# Designing a minibinder against stage II sporulation protein AA

The site on stage II sporulation protein AA, the anti-sigma F factor antagonist from Paenibacillus, is a largely helical patch of isoleucine, leucine and aromatic side chains mixed with polar and charged groups. A binder has to cover the greasy surface without leaving polar atoms buried and unpaired. All structures and binding effects described here are computed, and none is measured.

Target sequence: MSLRIRTEGPALIIDFAGAVDQHAEERYLRHRDWRQGLGDGRRTLILNFSEMSFIHITGITMLVRLAQYGEEGQYQTFAYGLSEQYHKLFRLIGLTQHMMIYPDEYTLMRRLKSLEEIS

The 70-residue starting design, which is the first running best: MTKEEFKRIQKERLREIAPELSEEAIEAIAEIVYELGAGFPDEEIREKVELLAGNAKAVEKPEESFFNSL

## Trial 1: V59->G

Binder V59, in a loop, rests against target F54 and H56. For V59->G, predicted binding is much lower, and no reliable pose emerges. Glycine removes the side chain and loosens the loop, which this version of the interface may be unable to afford.

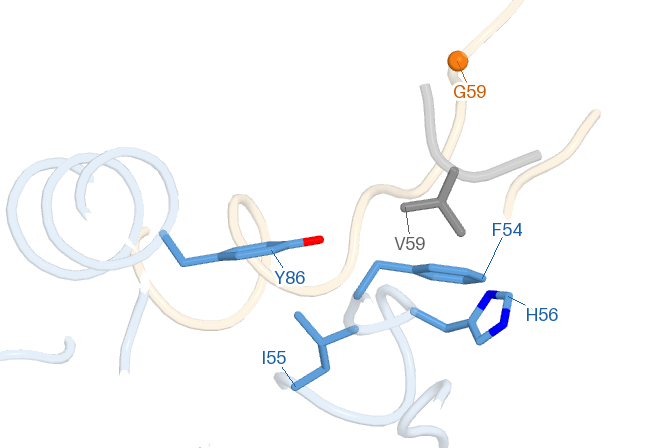
V59->G overlaid on the earlier pose near target F54 and H56, with the old side chain gray, the new one orange and target residues blue. These views use one predicted model apiece and draw its polar contacts as dashes; a bond that most other predictions lack is treated as absent in the text.

## Trial 2: E31->T, V59->N and L70->T

Binder E31 touches target T61 and forms a salt bridge with R65, while binder V59 meets target F54 and H56. Binder L70 lies against target K88 and makes a backbone hydrogen bond to it. The predicted change in binding is a large decrease. The placement becomes uncertain, and no single replacement can be blamed.

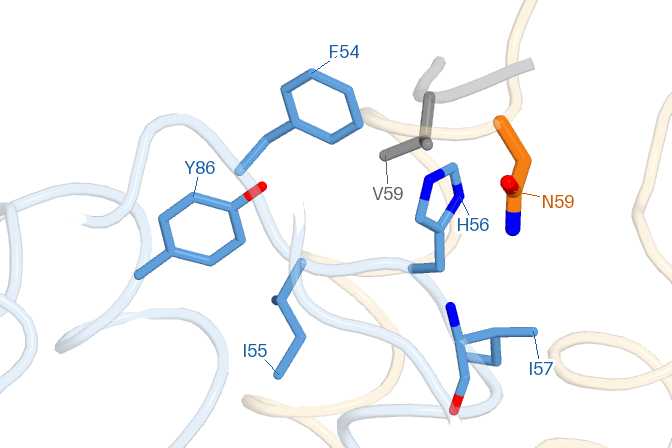
V59->N overlaid on the earlier pose, beside target F54 and H56.

## Trial 3: K48->S

Binder K48, in helix 3, hydrogen-bonds to the backbone of target L92 and leans on I93. Taken alone, this variant may well bind far less tightly than the running best, according to the prediction. It has no dependable pose. Serine is probably too short to make either contact.

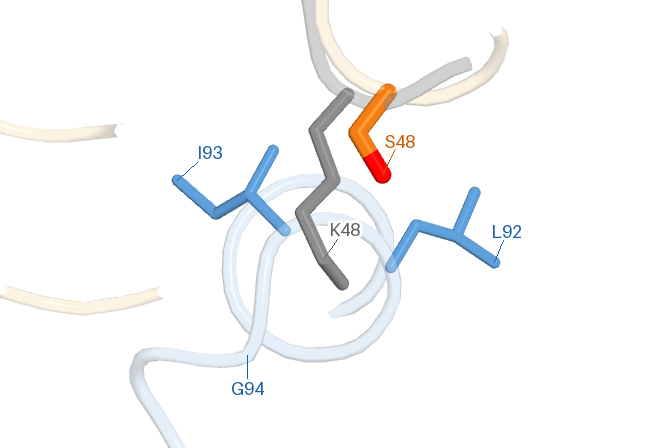
K48->S overlaid on the earlier pose, beside target L92 and I93.

## Trial 4: I32->V, L51->F and L52->A

Binder I32 contacts target I57, I60 and T61. Binder L51 covers target L92, and binder L52 meets target I57 and I93. In the calculations, the combination appears to compromise binding severely, leaving the docking unresolved. Shrinking two side chains while enlarging another may spoil the hydrophobic fit, but their effects cannot be separated.

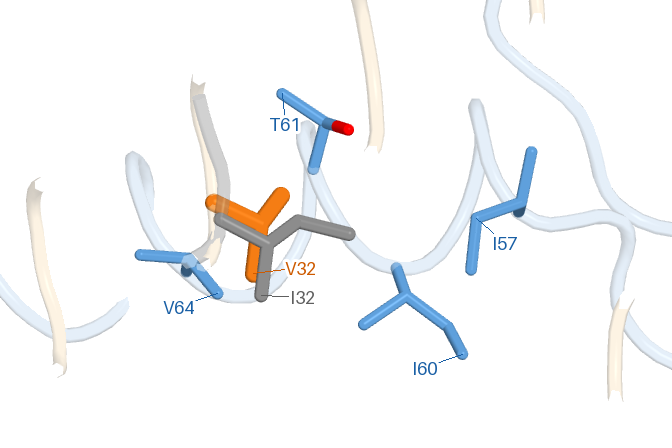
I32->V overlaid on the earlier pose, among target I57, I60, T61 and V64.

## Trial 5: L52->H

Binder L52, in helix 3, spans target I57 and I93. Built from the running best, the histidine variant is predicted to be much the weaker binder. No clear pose forms, plausibly because a polar ring finds no hydrogen-bond partner between isoleucines.

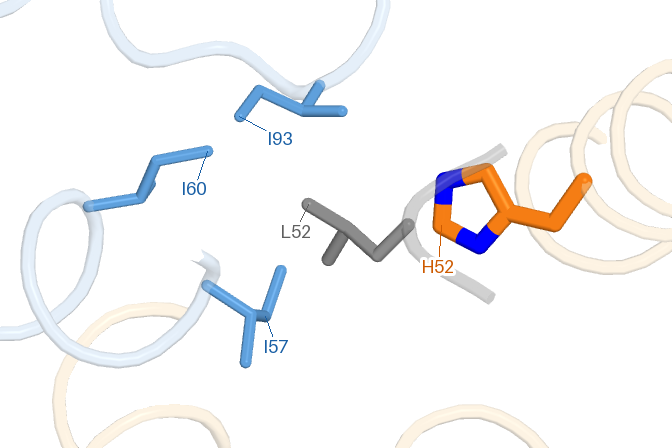
L52->H overlaid on the earlier pose, near target I57, I60 and I93.

## Trial 6: I32->F

Binder I32, in helix 2, nestles among target I57, I60 and T61. For I32->F, computed binding is far lower. The model cannot place the variant with confidence; the ring is hydrophobic but probably too bulky for this space.

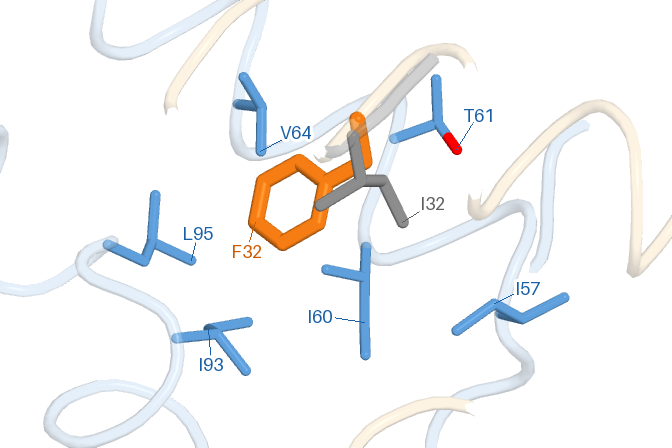
I32->F overlaid on the earlier pose, among target I57, I60, T61 and V64.

## Trial 7: L36->F

Binder L36, in helix 2, fits against target V64, I93, G94 and L95. The expected change in binding is a steep decrease, with no trustworthy pose. A rigid ring may be unable to follow the contour that leucine fits.

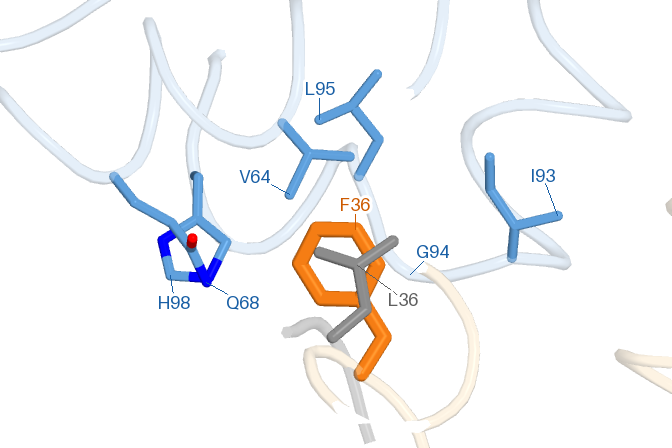
L36->F near target V64, I93, G94 and L95.

## Trial 8: E31->D

Binder E31 reaches from helix 2 to target T61 and pairs with R65. On its own, this replacement may well weaken binding, as modelled. D31 keeps no consistent target contact, and binder A28 loses its backbone hydrogen bond to target T61. The charge is unchanged, so shorter reach or aspartate's poorer fit to a helix is a likely cause.

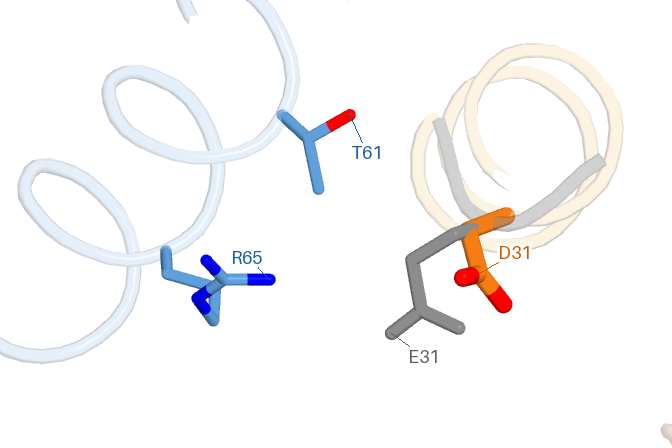
E31->D beside target T61 and R65.

## Trial 9: A28->P

Binder A28, in helix 2, sits against target I57 and T58, with a backbone hydrogen bond to T61. In the prediction, proline appears to damage binding heavily, and the pose is uncertain. Lacking an amide hydrogen, proline probably distorts the helix where it closely approaches the target.

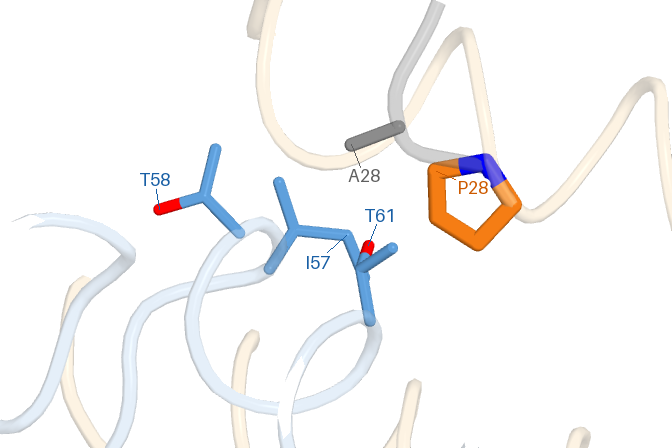
A28->P overlaid on the earlier pose, beside target I57, T58 and T61.

## Trial 10: I32->T

Binder I32 supplies hydrocarbon contact to target I57, I60 and T61. The threonine variant is the weaker binder by prediction, and it has no secure placement. Threonine keeps the branching but is smaller and polar. Together with I32->F, this suggests that both size and hydrophobicity matter here.

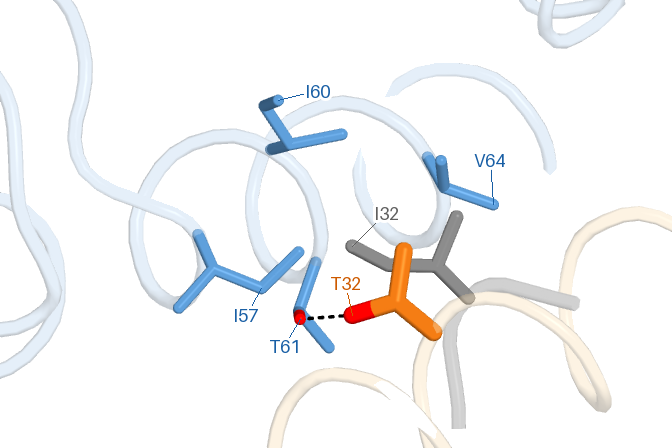
I32->T among target I57, I60, T61 and V64.

## Trial 11: E35->K

Binder E35, in helix 2, touches target V64 and makes a backbone hydrogen bond to Q68. For E35->K, modelled binding is sharply lower, without a convincing pose. The old contacts do not explain this, though a positive charge may be unwelcome on a helix that faces target R65.

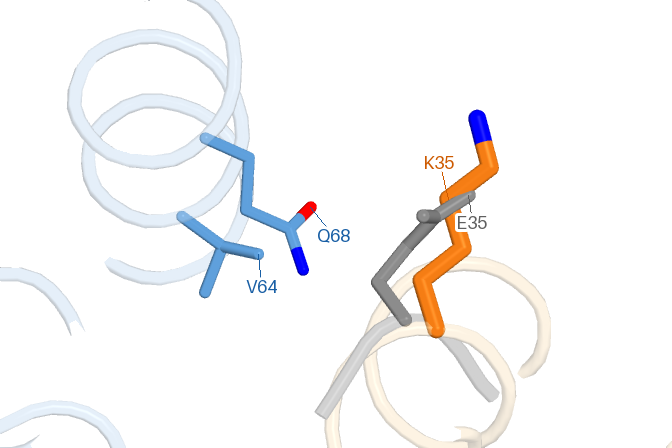
E35->K overlaid on the earlier pose, beside target V64 and Q68.

## Trial 12: N55->F

Binder N55, in helix 3, touches only target L89. The predicted change in binding is a large increase, and N55->F is carried forward. The ring reaches target I55, I57, I60, Y86 and L89, while binder L51 gains contact with target L89. Phenylalanine seems to fill a hydrophobic pocket that the small amide left mostly empty.

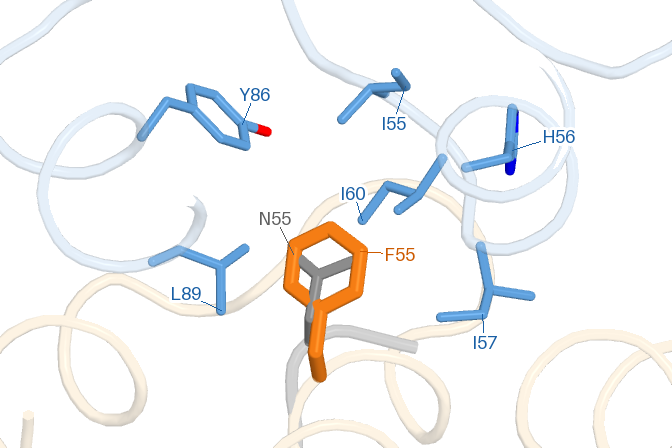
N55->F among target I55, I57, I60, Y86 and L89.

## Trial 13: V59->G

In the running best, which now carries F55, binder V59 only grazes target H56. Here the glycine variant may well bind more tightly, as computed, and it becomes the running best. G59 just brushes target F54, so direct contacts do not explain the gain. The reversal from trial 1 suggests that, with F55 anchoring the binder, valine is dispensable and the loop can benefit from flexibility.

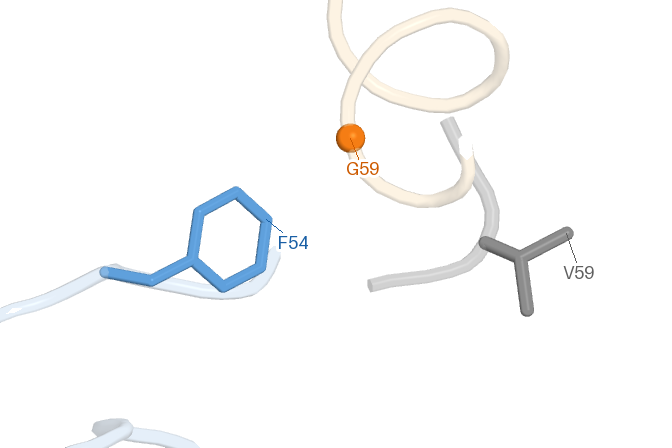
V59->G near target F54, with the old binder overlaid on the new pose.

## Trial 14: K48->W

Binder K48 hydrogen-bonds to the backbone of target L92. In the model, tryptophan appears to compromise binding greatly. W48 only skims target L92, and binder L51 loses contact with target I93. As with serine, the likely problem is the loss of a long, flexible donor that can reach the backbone carbonyl.

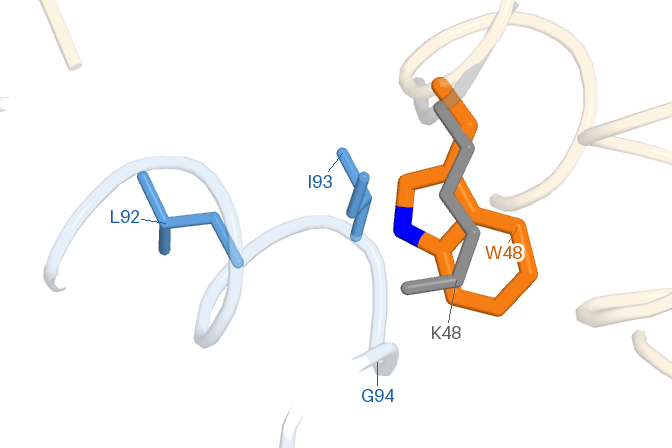
K48->W beside target L92, I93 and G94.

## Trial 15: F55->Y, E63->K and S65->D

Binder F55 occupies the pocket of target I55, I57, I60, Y86 and L89. Binder E63 and S65, in helix 4, make no lasting target contact. Against the running best, the variant is predicted to be a far weaker binder. Its pose is unresolved, and this trial cannot separate the added hydroxyl from the changes in charge.

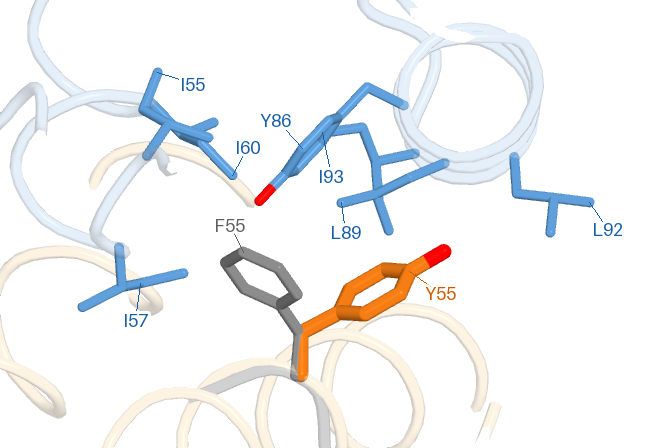
F55->Y overlaid on the earlier pose, among target I55, I60, Y86 and L89.

## Trial 16: P62->N, E63->K and N68->A

Binder P62, in a loop, and E63 and N68, in helix 4, all lack persistent target contacts. For this combination, predicted binding is higher, and all three replacements are kept.

Binder K63 hydrogen-bonds to the backbone of target S53 and lies against F54, while binder N62 and A68 still make no regular contact. Binder K48 regains target I93 as binder L51 loses it, and binder F55 trades target I57 for F54. The new lysine contacts offer a plausible explanation, but no variant isolates them.

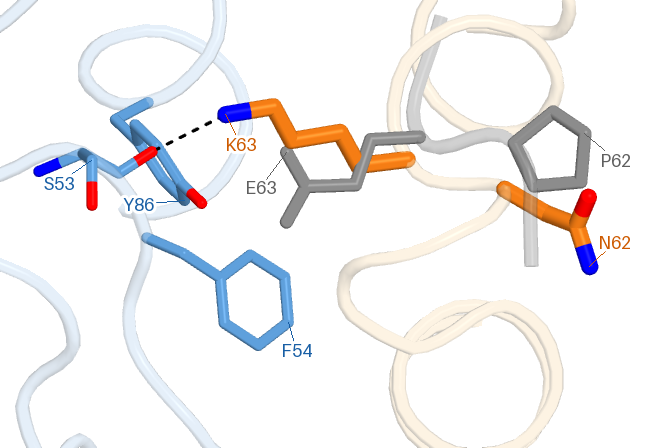
E63->K and P62->N near target S53, F54 and Y86.

## Trial 17: E60->I

Binder E60, in a loop, rests on target F54. The computed change in binding is a large decrease. Binder I60 holds no stable target contact, binder K63 loses its bond to target S53, and binder K48 loses target I93. Binder F55 shifts from target F54 back to I57. Glutamate may help arrange the loop and K63 in a way that isoleucine cannot.

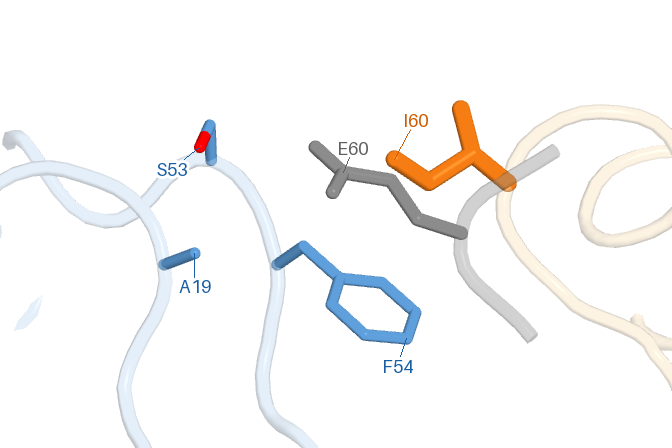
E60->I near target A19, S53 and F54.

## Trial 18: F55->Y

Binder F55 contacts target F54, I55, I60, Y86 and L89. Taken alone, the tyrosine variant may well bind about as tightly as the running best, by prediction, and F55 stays. Y55 keeps those contacts and adds hydrogen bonds to target Y86 and the backbone of target I55. These may simply repay the cost of burying a hydroxyl. Tyrosine's tolerance here and the retained K63 cast suspicion on S65->D in trial 15, although the backgrounds differ.

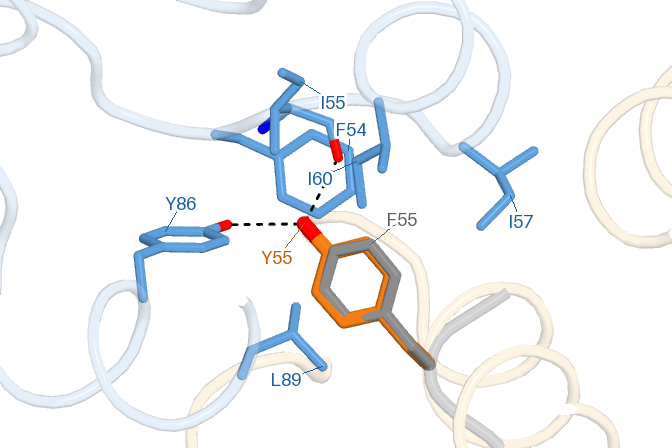
F55->Y among target F54, I55, I60, Y86 and L89.

## The overall best design

The best design comes from trial 16 and carries N55->F, V59->G, P62->N, E63->K and N68->A. It is predicted to bind far better than the start, with a confidently modelled interface.

Final sequence: MTKEEFKRIQKERLREIAPELSEEAIEAIAEIVYELGAGFPDEEIREKVELLAGFAKAGEKNKESFFASL

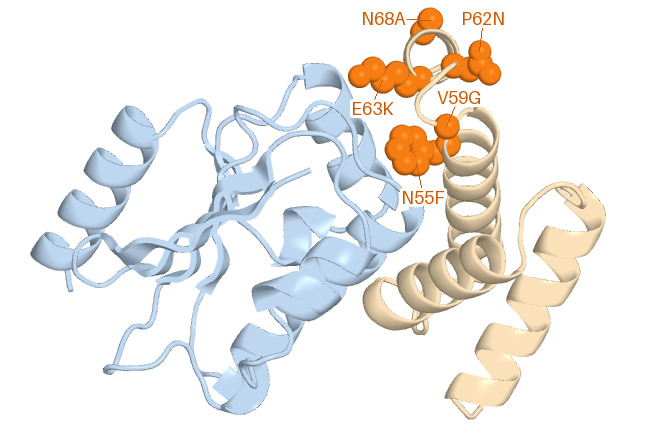
The final complex, with the target pale blue, the binder pale orange and side chains that differ from the start as orange spheres.

## What this target wants from a binder

The predictions favor an aromatic anchor at binder position 55, either phenylalanine or tyrosine, in the pocket around target I55, I60, Y86 and L89. Beside it, they favor aliphatic side chains at binder I32, L36 and L52, covering target I57, I60, V64 and I93. Binder A28 keeps a close approach to target T61. Binder L51, F66, F67 and L70 extend the contact around target L89 and L92, though none is tested alone.

At the rim, the predictions favor long, charged side chains: lysine at binder 48 for the target L92 backbone, and glutamate at binder 31, 35 and 60. The final model keeps E31 against target T61 without its initial salt bridge. Binder K63 reaches the target S53 backbone, but its benefit is seen only in combination. Glycine at binder 59 is favored only once the aromatic anchor is present.

In binder numbering, the predictions argue against proline at 28, phenylalanine at 32 or 36, threonine at 32, histidine at 52, aspartate at 31, lysine at 35, serine or tryptophan at 48, and isoleucine at 60. Added hydrophobic bulk appears to help where there is room to fill, and to hurt where a side chain already fits.